Shaping a minibinder for a winged helix-turn-helix protein

A tryptophan, with its broad, flat ring, projects from a helix at the binding site of our target, a winged helix-turn-helix domain-containing protein from Pseudomonadota. Facing it is a 68-residue minibinder.

Target sequence: MTARLRYQVRIMLDDKIALGPGKASLLEAIGRHGSISAAAREMGMSYTRAWALVDAMNRCFRQPLVLTVTGGKRGGGAEVSEAGYEVLRQYRAMEAAADGALEGLFDAMRPSLRDRPDLPEESSR

Starting binder: SDAYLQELFARMSEYMTFEEIERAFDQFVRERMGPDVDVEDLSDEAKESFMRRFLEQFARDYGSGAFD

Co-folded model of the target and the binder:
């Protein structure tokens, strides 16, 4: 019922999305789990898709954001690099700054919005 | 290095689309575990082990010119 503002921050390098909400969430999930596979499962994406997203991020940043562990300690694993945590912090700071900057502007628009969409009088079943 | 497997994946993705990689990885797993295996049902450890082995086999095969 209440109107809300929705937007997304996407960092572009040429025609590639270097970082956006999905990639940022994947980084956070990798940091929590120490595993690309567990992070992918949490996010409801295939394991191979998660690898492709990590690859896409690493192609856009001067330092790799995700590091993979070779060898068989736990059958492998992953961690977010120091650069990855810094980039993630900066990205979330951008979101917070945008939220703050937009809040008053959106509030000014609220009186112009209906409480709900004006829909046809014929109701659906 | 800490980025070794990522570097292998990056090299593979220069020659294969995501869809081709996904199919090749699925096939690599099924050849070793059986034709009815769904990769997503494997344990985290198994997925990670197969991805490492898959990428290492790709790197070896690429060096031999096997990707025609």
């Amino acid at each position: 019922m209440t109107a809300r503002l929705r937007y997304q921050v996407r960092i572009m390098l040429d025609d590639k999305i270097a970082l956006g909400p999905g990639k940022a969430s994947l980084l956070e999930a990798i940091g929590r789990h120490g595993s690309i596979s567990a992070a992918a499962r949490e996010m409801g994406m295939s394991y191979t898709r998660a690898w492709a997203l990590v690859d896409a991020m690493n192609r856009c940043f001067r330092q790799p954001l995700v590091l993979t562990v070779t060898g068989g300690k736990r059958g492998g694993g992953a961690e977010v690099s120091e650069a990855g945590y810094e980039v993630l912090r900066q990205y979330r700071a951008m979101e917070a700054a945008a939220d703050g900057a937009l809040e008053g502007l959106f509030d000014a628009m609220r009186p112009s919005l209906r409480d709900r969409p004006d829909l046809p009088e014929e109701s659906s079943r | 290095s800490d980025a070794y497997l990522q570097e292998l994946f990056a090299r593979m993705s220069e020659y294969m689309t995501f869809e081709e990689i996904e199919r090749a990885f699925d096939q690599f797993v099924r050849e070793r575990m059986g034709p009815d295996v769904d990769v997503e049902d494997l344990s985290d450890e198994a997925k990670e082990s197969f991805m490492r082995r898959f990428l290492e086999q790709f790197a070896r095969d690429y060096g031999s010119g096997a990707f025609d």

That tryptophan is target W51, and binder F9, M51 and L55 gather against it. The binder's first helix also reaches target D55, R59 and T68, its second lies along target Y47, T48 and R49, and its third meets target S35, S37 and R41.

Every structure and outcome here comes from computation, and none from measurement. Each design is compared with the parent, meaning the best design so far.

Q: What is your verdict on D2I+E45Q+E48W: a help, a hindrance or neither for binding?

A: Neither, by prediction, so the parent stays. Near the binder's N-terminus, I2 lies along target L67, T68 and V69 and forms a backbone hydrogen bond to T68, which D2 only grazes. In the third helix, W48 trades a hydrogen bond to target S35 for packing against target W51, T68, G75 and G76, while Q45 remains peripheral. More contact does not necessarily make a better design.

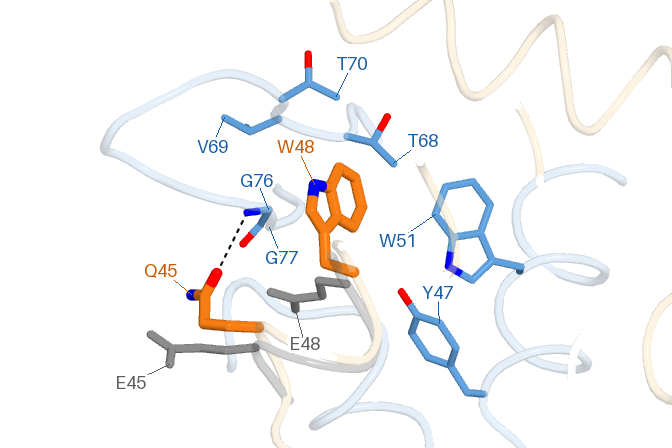
E48W and E45Q near target Y47, W51 and T68, with old side chains gray, new ones orange and target residues blue. Throughout, dashed lines are the polar contacts of just the one model drawn; the text follows the consensus of the predictions, so the two can differ.

Q: Is E40M+E45P+E48R a stronger binder than the parent?

A: No, it is predicted to be weaker, and it cannot be placed reliably on the target. In the parent, loop residue E40 hydrogen-bonds to the backbone of target Y47, and E48 to target S35. Losing those bonds or putting proline in a helix could hurt, but the effects cannot be separated.

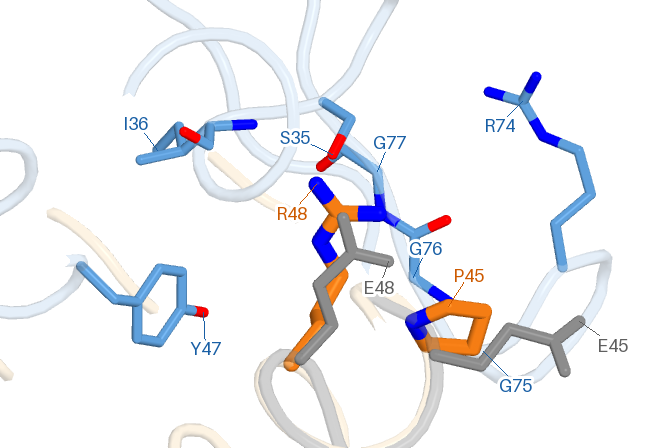
E48R and E45P, overlaid on the parent's pose, near target S35, Y47 and R74.

Q: Does K47T leave binding unchanged?

A: No, predicted binding goes down, and the binding pose becomes uncertain. The parent's K47, in the third helix, hydrogen-bonds to target S37 and rests against target Y47. A short, branched threonine probably cannot cover both.

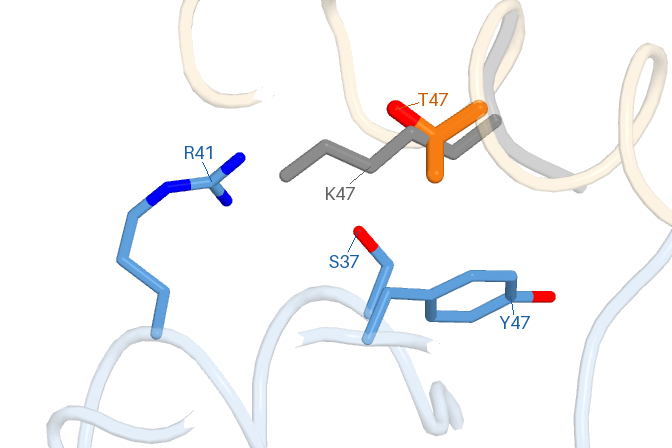
K47T beside target S37, R41 and Y47.

Q: Is E22Q+E48S+M51I an upgrade or a downgrade for binding?

A: A predicted downgrade, with no dependable pose. In the parent, E22 touches target T48, E48 bonds to target S35, and M51 lies against target Y47 and W51. Flexible methionine may suit those rings better than isoleucine, though any of the substitutions could be responsible.

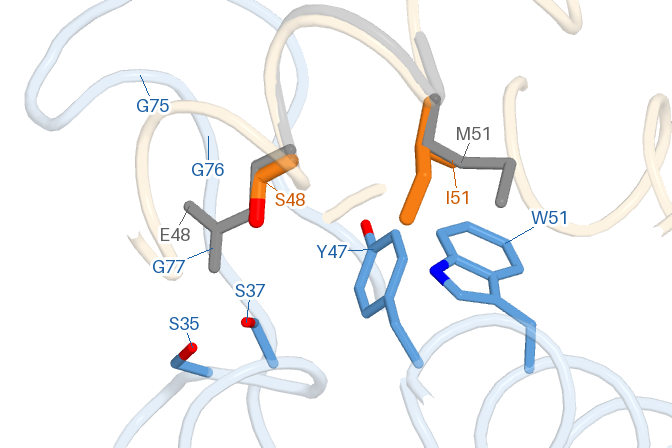
E48S and M51I, overlaid on the parent's pose, near target S35, Y47 and W51.

Q: What does E48D do to binding?

A: It enhances predicted binding, and this design becomes the parent. Aspartate keeps the charge on a side chain one carbon shorter, and hydrogen-bonds to target Y47 where glutamate bonds to target S35. New hydrogen bonds also join binder S1 to target E79, binder Q6 to target T68, and the backbone of binder K47 to target Y47. The binder may be settling differently as a whole.

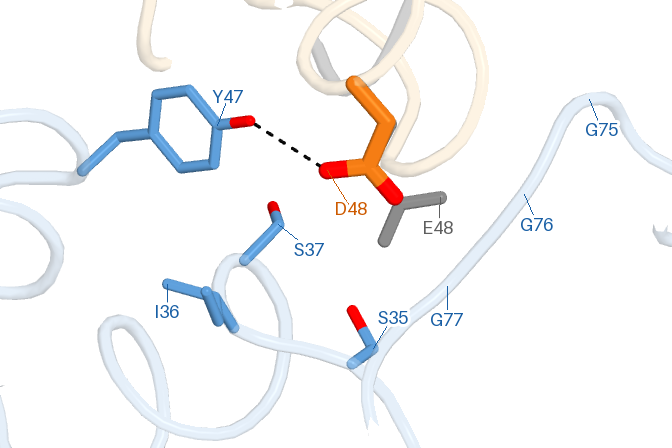
E48D among target S35, S37 and Y47.

Q: Would you call F18E a help, a hindrance or neither?

A: A help to predicted binding, and it is carried forward. In the second helix, F18 rests on target T48, R49 and A52. E18 keeps the last two contacts and adds a salt bridge to R49, so pairing with the arginine's positive charge seems worth more than covering it with a ring. The backbone of binder D2 also gains a hydrogen bond to target T68.

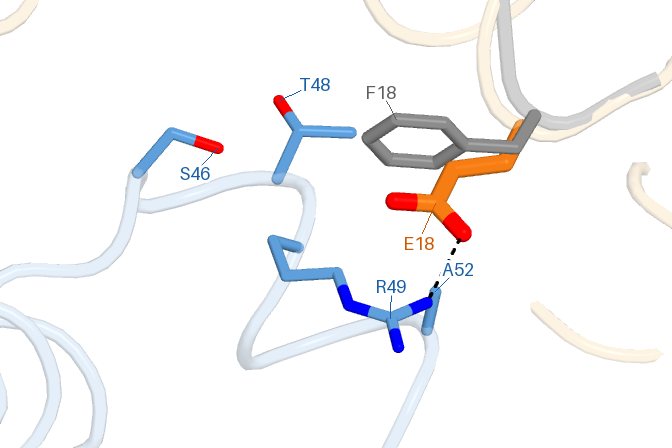
F18E facing target T48, R49 and A52.

Q: Does E22Q+E40Q+D48N bind more strongly than the parent?

A: No, it is predicted to be far weaker, and no trustworthy pose emerges. The acids facing target T48, S46 and Y47 all become amides of similar shape. Lost charge or altered hydrogen bonding may matter, but this design cannot tell us where.

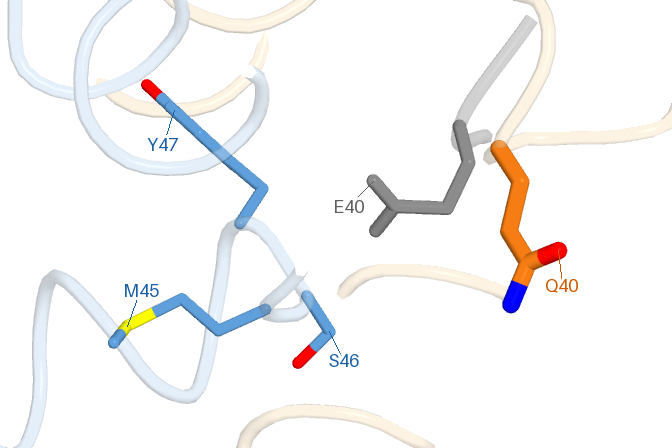
E40Q, overlaid on the parent's pose, near target M45, S46 and Y47.

Q: Is binding the same after K47M?

A: No, computed binding falls sharply. Binder K47 sits close to the positive target R41, so removing its charge looks attractive, and methionine keeps the contacts with target S37 and Y47. However, binder E40 loses its hold on target S46 and Y47, while the backbones of binder E40 and L42 bond to R41. Lysine may help keep that loop in position.

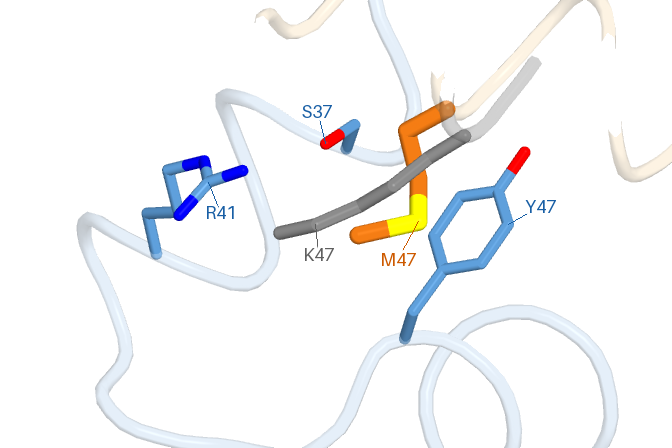
K47M beside target S37, R41 and Y47.

Q: For binding, is R52M an upgrade or a downgrade?

A: Neither; the prediction is a sideways move, and the parent stays. R52, in the third helix, only brushes target T70, and methionine makes no lasting contact. There appears to be little here to lose.

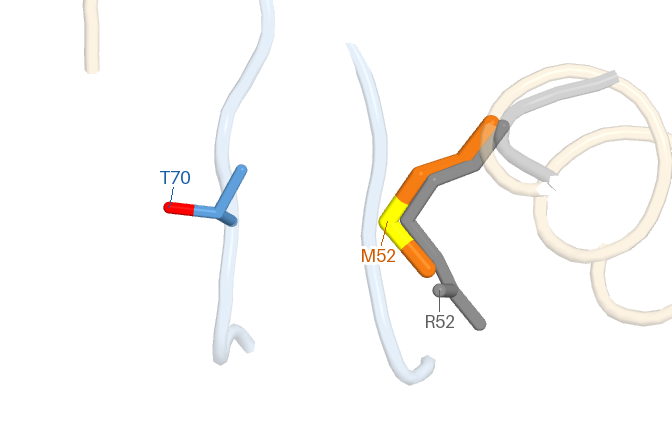
R52M near target T70.

Q: How would you summarise the effect of D48L?

A: Predicted binding is essentially unaltered, so D48 is retained. Leucine gives up the hydrogen bond to target Y47 and leans on target G76, while binder D2, D44 and K47 each lose some contact. The new packing may compensate, and a negative charge is evidently not essential here.

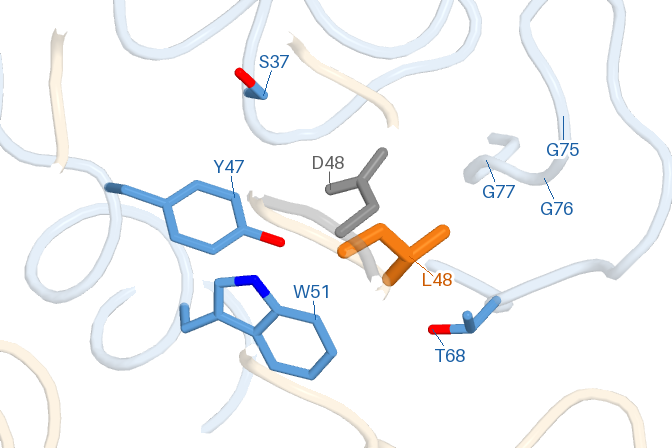
D48L near target Y47, W51 and G76.

Q: What is your verdict on D48N alone: help, hindrance or neither?

A: A large hindrance to predicted binding. Asparagine still hydrogen-bonds to target Y47 and adds a bond to the backbone of target G76. Since neutral leucine is tolerated, neither charge nor these local contacts explain the drop. Losses elsewhere may contribute: binder L55 leaves target W51, and the backbone pairing of binder D2 with target T68 breaks.

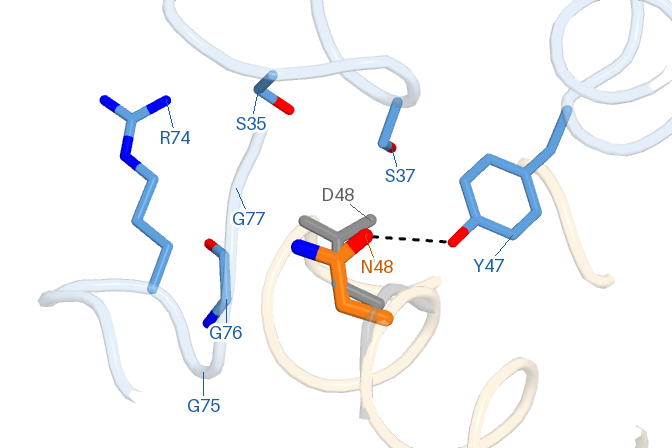
D48N near target S35, Y47 and G76.

Q: Is K47E a stronger binder than the parent?

A: No, much weaker by prediction, with no reliable placement on the target. An acid might seem a natural partner for target R41, but it replaces a lysine that fits against target S37 and Y47. It also joins the acidic binder residues D44 and D48, possibly crowding negative charges together.

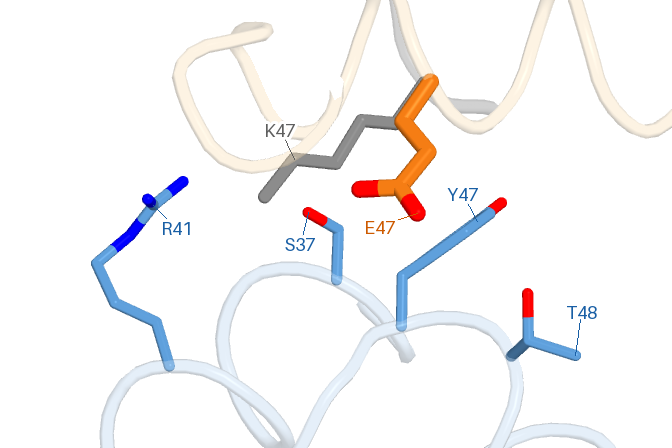
K47E, overlaid on the parent's pose, beside target S37, R41 and Y47.

Q: Does E22Q alone leave binding unchanged?

A: No, modelled binding goes down. In the second helix, glutamine stays against target T48 and even adds a hydrogen bond to target S46. The contacts do not account for the preference for glutamate.

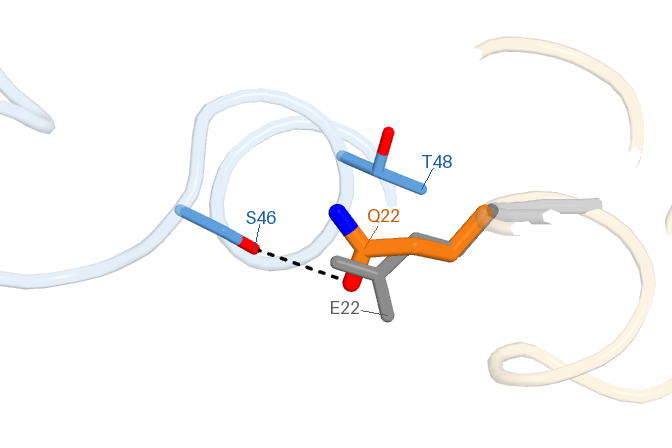
E22Q next to target S46 and T48.

Q: Is L5Q an upgrade or a downgrade?

A: A downgrade in predicted binding. In the current parent, L5 of the first helix rests on target W51. Glutamine scarcely reaches that ring, and binder D2 loses its backbone pairing with target T68. A polar amide is probably a poorer cover for tryptophan than leucine's hydrocarbon.

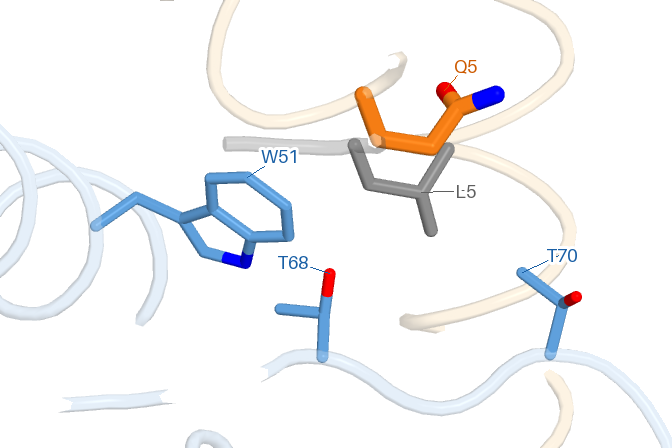
L5Q near target W51, T68 and T70.

Q: What is the consequence of E18N+E45Q+K47N?

A: Reduced binding is predicted. Binder N18 loses the salt bridge to target R49, Q45 stays at the edge of target R74, and N47 hydrogen-bonds to target S37 while keeping contact with target Y47. Elsewhere, binder D2 and E40 lose hydrogen bonds as L42 gains one. The missing salt bridge and missing lysine are both plausible causes.

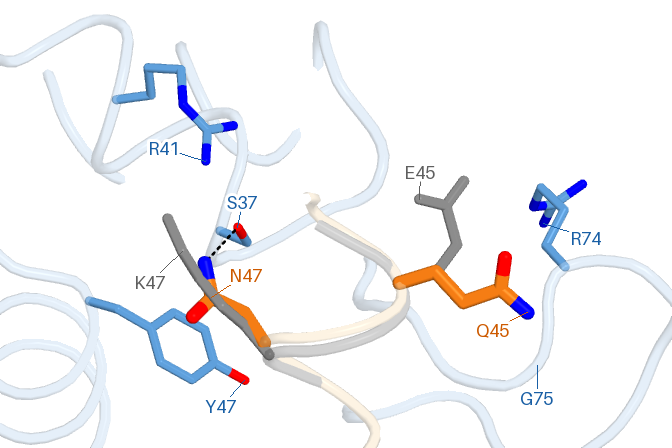
K47N and E45Q near target S37, Y47 and R74.

Q: Is E14R+F25M+R52K a help, a hindrance or neither?

A: A hindrance to computed binding. Binder positions 14 and 52 lose only faint contacts with target R59 and T70. In the second helix, F25 lies against target Y47, whereas M25 merely skims target T48. Losing that aromatic pairing is a likely explanation, although F25M is not tested alone.

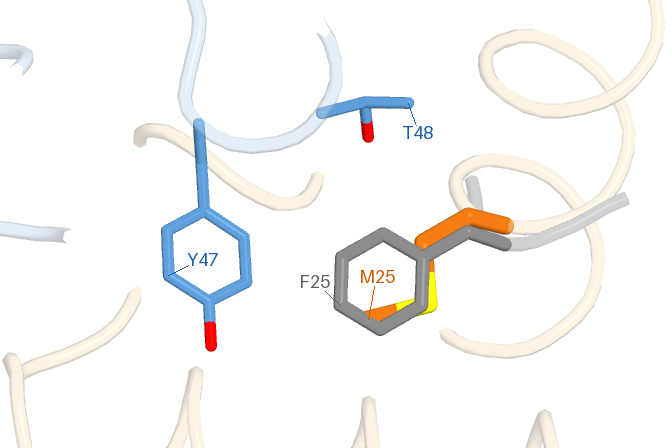
F25M beside target Y47 and T48.

Q: Does Q6F+A24R+S43P bind more strongly than the parent?

A: Yes, it is predicted to be stronger, and all three substitutions are kept. In the first helix, Q6 hydrogen-bonds to the backbone of target V66. F6 instead nestles among target I36, W51, V54, V66, L67 and T68, a largely hydrophobic patch well suited to a phenyl ring. Binder R24 and P43 make no persistent target contact. F6 is thus the likeliest contributor, but the others could act through the binder's fold.

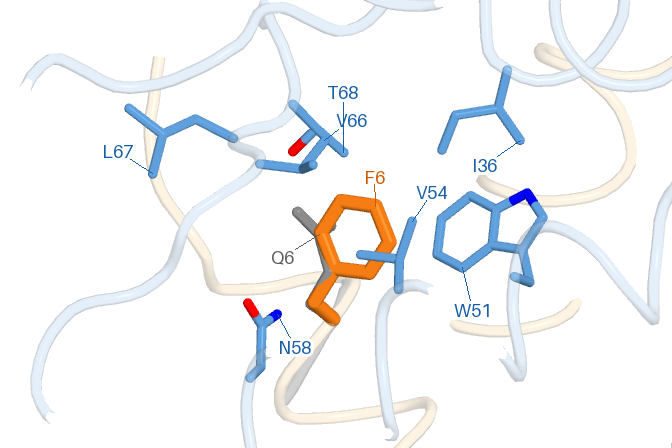
Q6F among target I36, W51, V54, V66, L67 and T68.

Q: Does D44P leave binding as it is?

A: No, predicted binding goes down. Early in the third helix, D44 hydrogen-bonds to target S37, touches target A38 and forms a salt bridge with target R41. Proline keeps only the A38 contact, and a new bond from the backbone of binder E40 to R41 apparently cannot make up the difference.

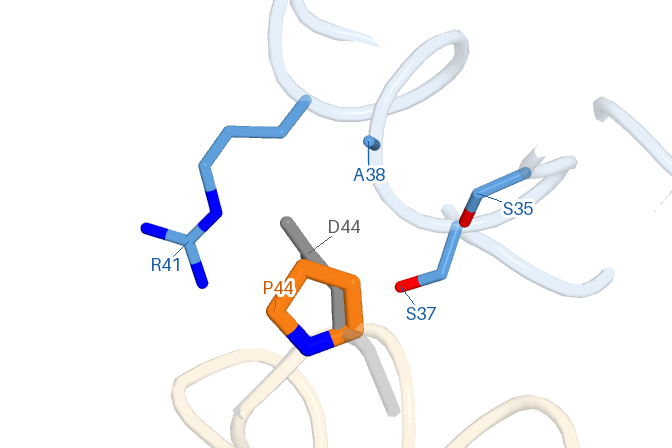
D44P near target S37, A38 and R41.

The best design overall carries Q6F+F18E+A24R+S43P+E48D. It is predicted to bind far better than the starting binder, and its interface is modelled with confidence.

Final binder: SDAYLFELFARMSEYMTEEEIERRFDQFVRERMGPDVDVEDLPDEAKDSFMRRFLEQFARDYGSGAFD

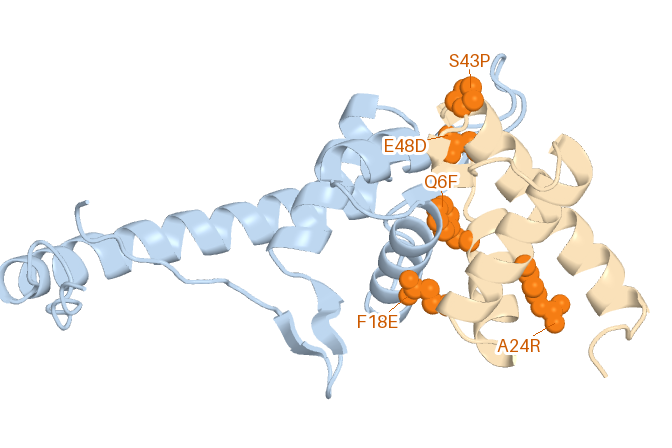
The final complex, with the target pale blue, the binder pale orange and side chains that differ from the start as orange spheres.

What does this target want from a binder? The predictions favor hydrophobic cover around target W51, supplied by binder L5, F6, F9, M51 and L55, with F6 reaching into the neighboring nonpolar patch and F25 meeting target Y47. Around that center they favor acids: binder E18 for target R49, D44 for target S37 and R41, and E22 beside target T48. Binder E40 holds the backbone of target Y47, and binder D2 pairs backbone to backbone with target T68.

At binder position 47, lysine fares best among the residues tried, despite the nearby target arginine. Position 48 accepts aspartate or leucine but fares badly with asparagine. The predictions also discourage glutamine at binder positions 5 and 22 and proline at 44, and they caution against judging a substitution by one added hydrogen bond without checking the rest of the interface.